Q: The target is a bacterial peptidase M15B domain-containing protein: MTRTTLAAWRAMRAAARNDSIELQLVSAYRSVAYQCDVIERKLAAGRSIDEILRVNAPPGHSEHHTGRALDLTSPGVEALTEAFETTDAFAWLSRRAEAFGFALSYPRDNPEGIDYEPWHWARHANPA

The starting binder is an antibody Fv: VH: EVQLVESGGGLVQPGGSLRLSCAASEFTISRYLMSWVRQAPGKGLEWVSVIWMSGKTYYADSVKGRFTISRDSSKNTLYLQMNSLRAEDTAVYYCAREYAGMGLDYWGQGTLVTVSS VL: DIQMTQPPSPLFASVGDRVTITCRASQSISSSLAWYQQKPGKAPKLLIYKASTLQSGVPSRFSGSGSETEFTLTISSLQPDDFATYYCQQIFSYPQTFGQGTKVEIK

Predicted complex (target, then binder):
Amino acid sequence: MTRTTLAAWRAMRAAARNDSIELQLVSAYRSVAYQCDVIERKLAAGRSIDEILRVNAPPGHSEHHTGRALDLTSPGVEALTEAFETTDAFAWLSRRAEAFGFALSYPRDNPEGIDYEPWHWARHANPA
Amino acid sequence: EVQLVESGGGLVQPGGSLRLSCAASEFTISRYLMSWVRQAPGKGLEWVSVIWMSGKTYYADSVKGRFTISRDSSKNTLYLQMNSLRAEDTAVYYCAREYAGMGLDYWGQGTLVTVSS
Amino acid sequence: DIQMTQPPSPLFASVGDRVTITCRASQSISSSLAWYQQKPGKAPKLLIYKASTLQSGVPSRFSGSGSETEFTLTISSLQPDDFATYYCQQIFSYPQTFGQGTKVEIK
């Protein structure tokens, strides 16, 4: 998680708590450099590149490499499932996350063709 | 198709009570935010209340303490209990569905409440 | 509370005109703004949400733009069906609030 993303996450979580919404972080980020180091050590240990990439999603398929992506959940739902969209936390994020620079990366019918992921929110380096 | 049908409006004296109902079809009411919005004759829209998927509720200051939003998931029906009614509560009352806090994507046709001596 | 301000009604226009309706928030609401169309005796209809996303089934001549405090609904070529009252709504914080409405009338 980048320093900017960490600050935004802490501010967003605090704002959610003021509205009685508990946001829980399932996973945060992996730096590109850290991910490269993990991959290099696993290759040196004799593991296949296919196995490594299955566990560590390629950069084009995981915003977590940017350090700007969060996998979020809340109490009472199974993490990383579509059930998250039926929670107050998801409705709160849909209203308020943009104020902290976060957006839903993979809405229904997203142009990337990725399955709907209501838990995956990221800060984007959005050009003007 | 998604439908919302309000009922329970009518003429009532100041200080009286009414309960509005909104029957929903083709979706499960507890999986969405549900709102009441009102419009006085010849006037603009005024947000009244919302109930969240957890059951958490919010109210406009003008109705807080007098109105109660609720739902019955077994009947797939939204309610607005209106107590201590005043002349300024005269309006058409709409129920509306809100997807994920993004806007009111389906509205009922409204039910008229008239508060008059 | 966040106040939403729209231009005075009525706004007179002819079929084929490009019509713009503005909406100003008294404080930043990010892009948490919706636009609605209402015809007399009818319920409002959602046109635009998140300031610029067109609701399914809404004609492409409608578009929305803006963020923070300044927002615009544009009708690129006014059709007879578009004579109506248009409301903006902030959904950023409670109480949610509507603009007072802008009625588009035939010139």
């Amino acid at each position: 998680m980048t320093r900017t993303t960490l600050a935004a996450w802490r501010a967003m979580r605090a704002a959610a708590r003021n509205d009685s919404i508990e946001l829980q972080l399932v996973s945060a980020y992996r730096s590109v450099a850290y991910q490269c180091d993990v991959i290099e050590r696993k290759l040196a240990a004799g593991r296949s590149i296919d196995e490594i990439l299955r566990v560590n999603a390629p950069p084009g398929h995981s915003e977590h490499h940017t350090g700007r992506a969060l996998d979020l959940t809340s109490p009472g739902v199974e993490a990383l499932t579509e059930a998250f969209e039926t929670t107050d936390a998801f409705a709160w994020l849909s209203r308020r996350a943009e104020a902290f620079g976060f957006a839903l990366s993979y809405p229904r019918d997203n142009p990337e063709g990725i399955d709907y992921e209501p838990w995956h929110w990221a800060r984007h380096a959005n050009p003007a | 198709e998604v439908q919302l049908v309000e009922s329970g409006g009518g003429l009532v004296q100041p200080g009286g009570s009414l309960r509005l109902s909104c029957a929903a079809s083709e979706f499960t009411i507890s999986r969405y935010l549900m709102s009441w919005v009102r419009q006085a004759p010849g006037k603009g829209l005024e947000w009244v209340s919302v109930i969240w998927m957890s059951g958490k509720t919010y109210y406009a200051d003008s109705v807080k303490g007098r109105f109660t939003i609720s739902r019955d998931s077994s009947k797939n029906t939204l309610y607005l209990q209106m107590n201590s009614l005043r002349a300024e509560d005269t309006a058409v009352y709409y129920c509306a569905r809100e997807y994920a806090g993004m806007g009111l994507d389906y509205w009922g046709q409204g039910t008229l409440v008239t508060v008059s001596s | 509370d966040i106040q939403m301000t729209q231009p005075p009604s009525p706004l007179f226009a002819s079929v084929g005109d490009r019509v713009t309706i503005t909406c100003r928030a008294s404080q930043s609401i990010s892009s948490s703004l919706a636009w609605y169309q209402q015809k007399p005796g009818k319920a409002p209809k959602l046109l635009i949400y998140k300031a610029s996303t067109l609701q399914s089934g809404v004609p492409s001549r409608f578009s929305g733009s803006g963020s923070e405090t300044e927002f615009t609904l544009t009708i690129s070529s006014l059709q007879p069906d578009d004579f109506a009252t248009y409301y903006c709504q902030q959904i950023f914080s409670y109480p949610q609030t509507f603009g007072q409405g802008t009625k588009v009338e035939i010139k």

How does it sit?

A: It lies along the target's stretch from E85 to A99, which is mostly helical. H: and L: mark the antibody's heavy and light chains, each numbered sequentially, and target residues have no prefix. CDR-H2 surrounds D88, CDR-H3 meets F90 and S94, and the light chain covers R95, R96 and E98. All structures and outcomes here are computed, not measured.

Q: What does H:Y99F + L:Y94F + L:Q96E do?

A: The mutant is superior by the score and becomes the working design. In CDR-H3, H:F99 rests against E85, which the tyrosine only grazed. In CDR-L3, L:F94 largely lets go of R95, but L:E96 forms a salt bridge to it, as does the unchanged H:E98. Pairing that arginine with acids plausibly helps, though no swap is isolated.

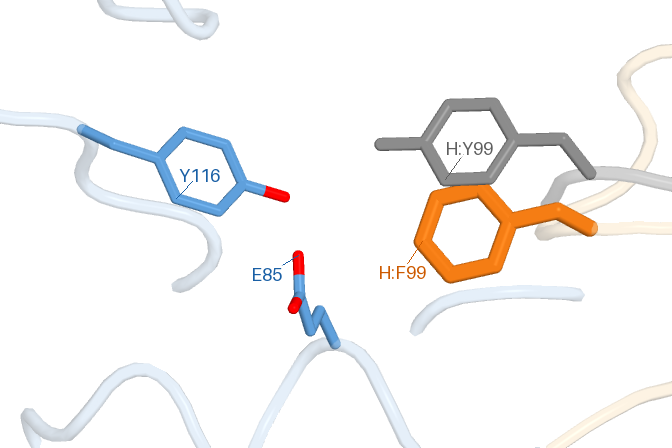
H:Y99F near E85 and Y116, with the old side chain gray, the new one orange and target residues blue. Each close-up shows one of several predicted models, with close polar atoms joined by dashes; the description keeps to bonds found in a majority of the models.

Q: And L:S31R + L:K50R?

A: Computed binding holds about level, so the working design stays. In CDR-L1, L:R31 replaces a hydrogen bond to E98 with packing and a salt bridge, while L:R50 in CDR-L2 keeps lysine's bond to the S94 backbone. The added charge pair brings no evident benefit.

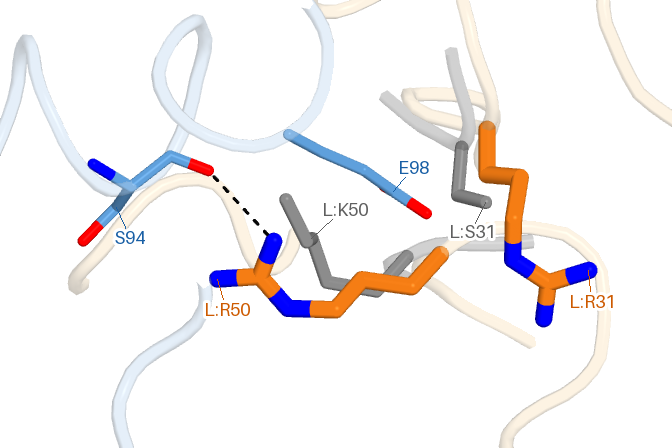
L:S31R and L:K50R with target S94 and E98.

Q: How about L:K50R + L:F92D?

A: Computed binding goes down, and both swaps are dropped. L:R50 bridges to E98 and L:D92 in CDR-L3 to R96, but the phenylalanine's packing against R96 and A99 disappears. Since L:K50R was tolerated in the previous mutant, the missing ring is the likelier cause.

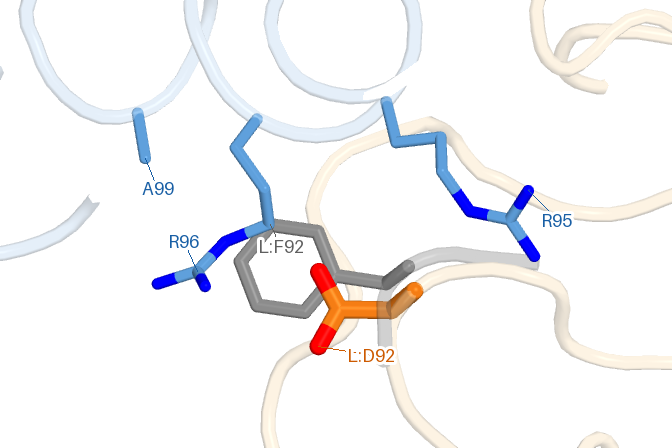
L:F92D with target R95, R96 and A99.

Q: What comes of H:I29F + H:W52Y + H:F99S?

A: This mutant is inferior by the score and is set aside. H:W52 in CDR-H2 lay against I21, D88 and W92; tyrosine keeps only D88 and adds a hydrogen bond to R95. H:S99 leaves E85, and the bridge from H:E98 to R95 breaks. H:29 in CDR-H1 makes no lasting contact either way. Reduced packing may contribute.

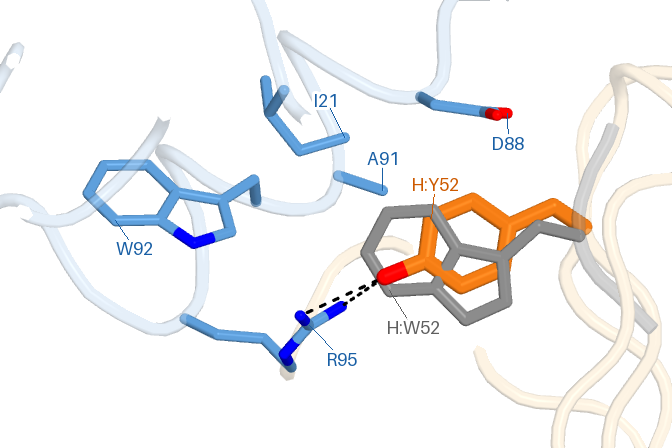
H:W52Y with target I21, D88, A91, W92 and R95.

Q: What about H:S54G + H:F99Y + L:S32K?

A: Computed binding goes down, leaving the working design unchanged. Glycine in CDR-H2 forfeits the serine's side-chain hydrogen bond to D88. H:Y99 bonds to E85 and Y116. L:K32 in CDR-L1 trades a bond to the R95 backbone for one to the S94 backbone, packs against R95 and bridges to E98, while L:K50 loses S94. The new polar contacts apparently fail to repay those lost.

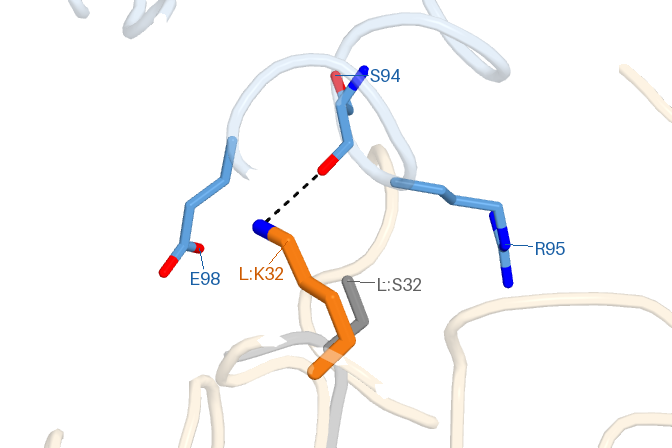
L:S32K with target S94, R95 and E98.

Q: And H:W52Q + H:F99K?

A: The score is about the same, and neither swap is kept. H:Q52 retains only D88, H:K99 loses E85, and both salt bridges to R95 vanish. The contacts don't explain why so much loss costs so little.

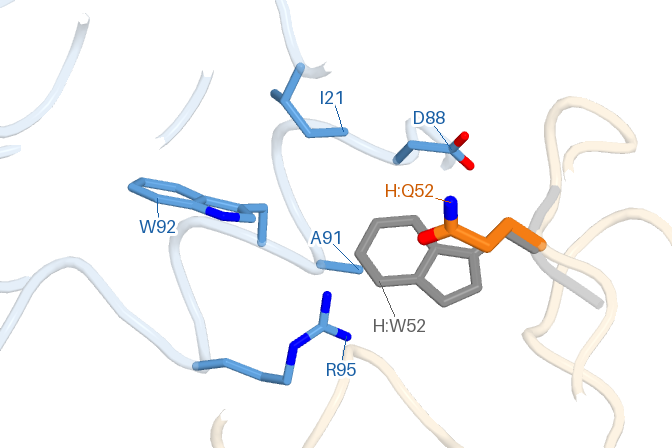
H:W52Q with target I21, D88, A91, W92 and R95.

Q: What happens with L:S30M + L:S93H?

A: Computed binding goes up, making this the working design. In CDR-L1, methionine extends the serine's packing on E98 to A99. In CDR-L3, L:S93 had no lasting contact, whereas histidine lies against R96 and hydrogen-bonds to it. Both longer side chains cover more of the helix, which may explain the gain.

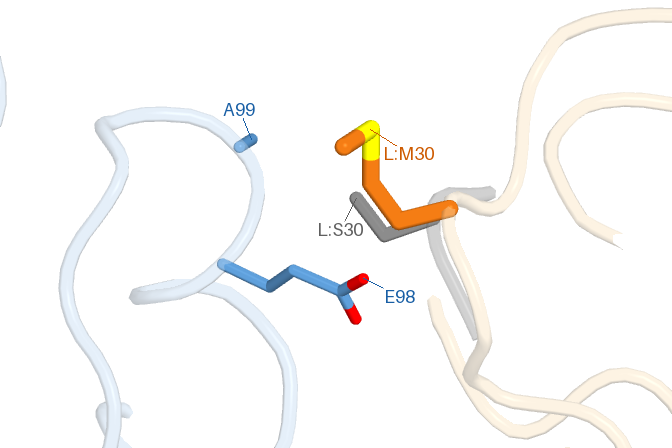
L:S30M with target E98 and A99.

Q: How does H:W52Y + H:F99Y + L:M30S fare?

A: By the score it is inferior, so nothing carries forward. H:Y52 gives up A91 and W92, H:Y99 exchanges packing on E85 and F90 for a hydrogen bond to E85, and L:S30 hardly reaches E98 or A99. Each swap sheds packing, so the cost cannot be pinned on one.

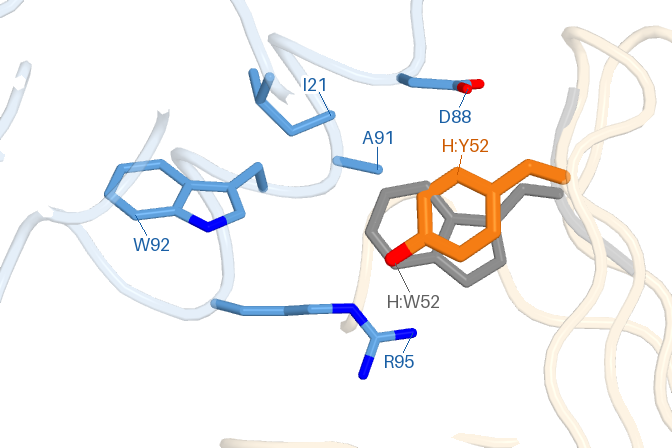
H:W52Y with target I21, D88, A91, W92 and R95.

Q: And H:W52Y + L:E96Q?

A: Computed binding goes down sharply, and the working design stands. Tyrosine again loses A91 and W92, though it bonds to R95. Neutral L:Q96 cannot keep the salt bridge to R95, and nothing replaces it. The two losses may compound.

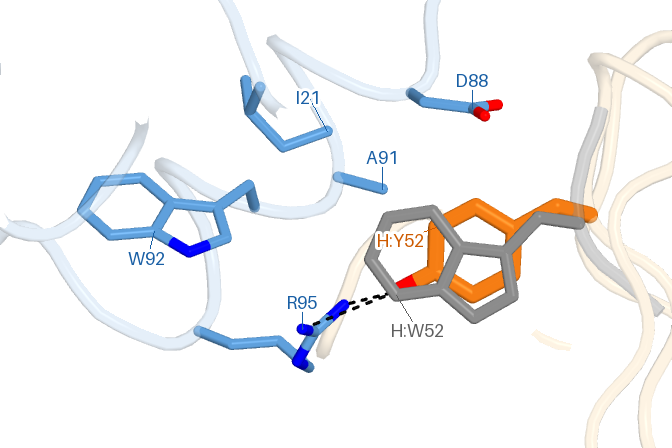
H:W52Y with target I21, D88, A91, W92 and R95.

Q: What does H:A100Y + H:G101V give?

A: A mutant far inferior by the score, which is discarded. In CDR-H3, H:A100 packed against F90 and bonded through its backbone to R95, while H:G101 skimmed S94 and R95. The mutant has no reliable placement, so crowding against the helix is only an inference.

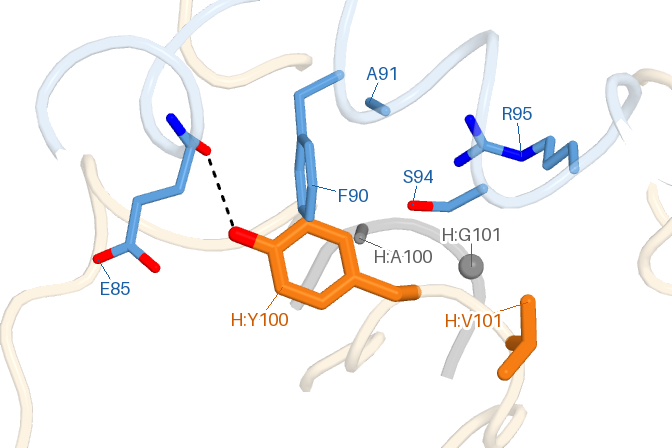
H:A100Y and H:G101V with target E85, F90, A91, S94 and R95.

Q: How about H:S54G + H:G101K?

A: Computed binding goes down steeply, and neither swap stays. The pair removes a hydroxyl that bonded to D88 and puts a long, charged side chain where glycine passed close to R95. The pose is too uncertain to show which matters more.

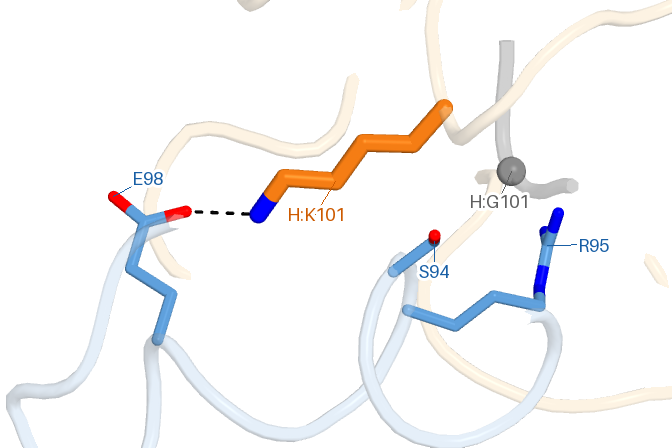
H:G101K with target S94, R95 and E98.

Q: And H:K56Y + H:A100Y + H:G101Q?

A: This is far inferior by the score and is also dropped. H:K56 in CDR-H2 had bonded to the S20 backbone, and the two small CDR-H3 residues are again enlarged. No dependable pose emerges, consistent with that loop having little room.

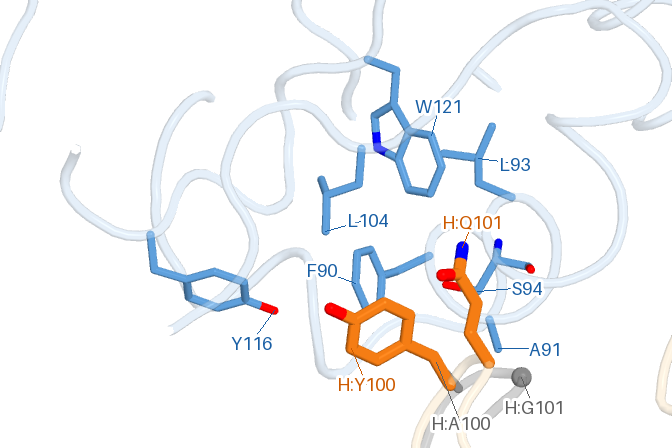
H:A100Y and H:G101Q, laid onto the earlier design's pose, with target F90, A91, L93, S94, L104, Y116 and W121.

Q: What does L:F94D + L:E96Q do?

A: Computed binding goes up, and this becomes the working design. L:F94 only brushed R95, but aspartate forms a salt bridge to it as L:Q96 surrenders its own. The acid effectively moves along CDR-L3. L:E96Q also appeared in a much poorer mutant without a replacement acid, which suggests that R95 benefits from a partner here and that L:94 places it better.

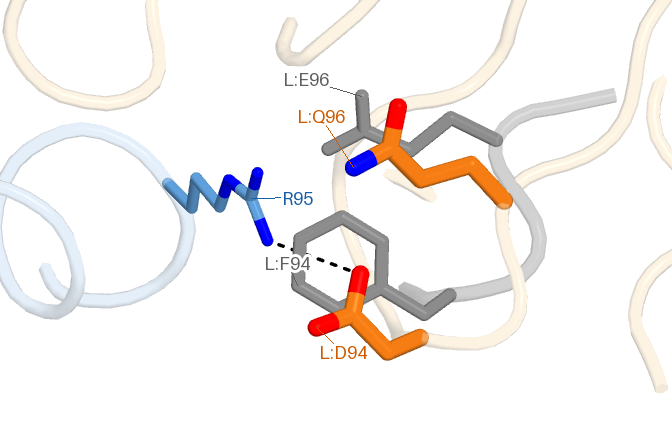
L:F94D and L:E96Q with target R95.

Q: What about H:S54K + L:S32Y?

A: Computed binding goes down a long way, so both serines stay. H:S54 bonded to D88 and L:S32 to the R95 backbone. Their bulky replacements may not fit such close quarters, but no trustworthy pose is available to confirm that.

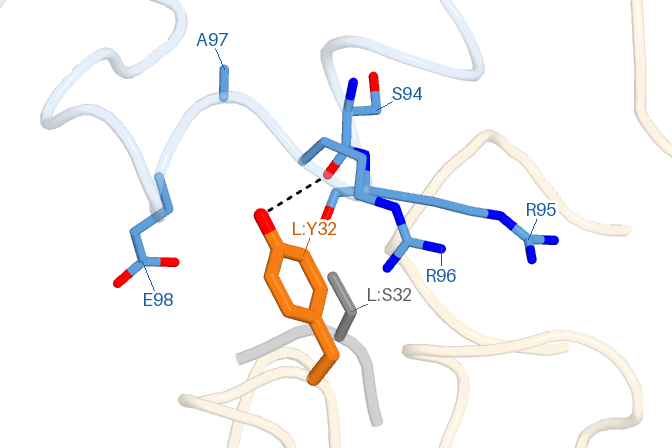
L:S32Y with target S94, R95, R96, A97 and E98.

Q: And H:A100S + H:G101I?

A: The mutant is inferior by the score and is not adopted. H:S100 still packs against F90 but loses the backbone bond to S94, and H:I101 makes little contact despite its size. L:K50 gains a bridge to E98, evidently not enough to compensate.

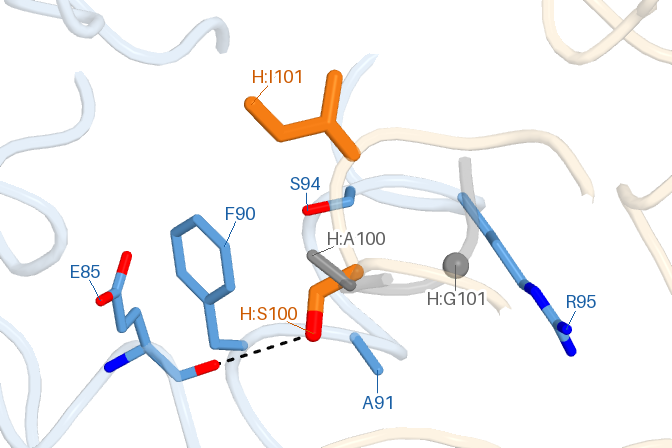
H:A100S and H:G101I with target E85, F90, A91, S94 and R95.

Q: Which design comes out best overall?

A: The one carrying H:Y99F + L:S30M + L:S93H + L:Y94D. It is far superior to the start by the score, with a moderately confident predicted interface: VH: EVQLVESGGGLVQPGGSLRLSCAASEFTISRYLMSWVRQAPGKGLEWVSVIWMSGKTYYADSVKGRFTISRDSSKNTLYLQMNSLRAEDTAVYYCAREFAGMGLDYWGQGTLVTVSS VL: DIQMTQPPSPLFASVGDRVTITCRASQSIMSSLAWYQQKPGKAPKLLIYKASTLQSGVPSRFSGSGSETEFTLTISSLQPDDFATYYCQQIFHDPQTFGQGTKVEIK

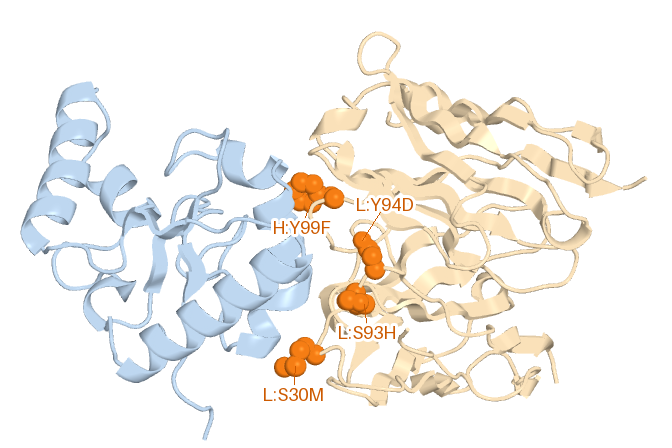
The whole final complex, with the target pale blue, the binder pale orange and side chains that differ from the start as orange spheres.

Q: What does this target want from a binder?

A: The predictions favor acids around R95, supplied by H:E98 and L:D94, and nonpolar cover along the helix: L:M30 over E98 and A99, L:F92 over R96 and A99, and H:F99 against E85. L:H93 arrived with a gain, though its R96 contact does not persist in the final model. Tryptophan at H:52 fares better than tyrosine, but one mutant with glutamine there held level, so it may not be essential.

They also favor small residues where the fit seems close: serines at H:54 for D88 and L:32 for the R95 backbone, alanine at H:100 and glycine at H:101. Avoid enlarging these, or trading packing for polar contacts; extra salt bridges to E98 never came with a predicted gain. Because every mutant combines swaps, each single-position preference remains an inference.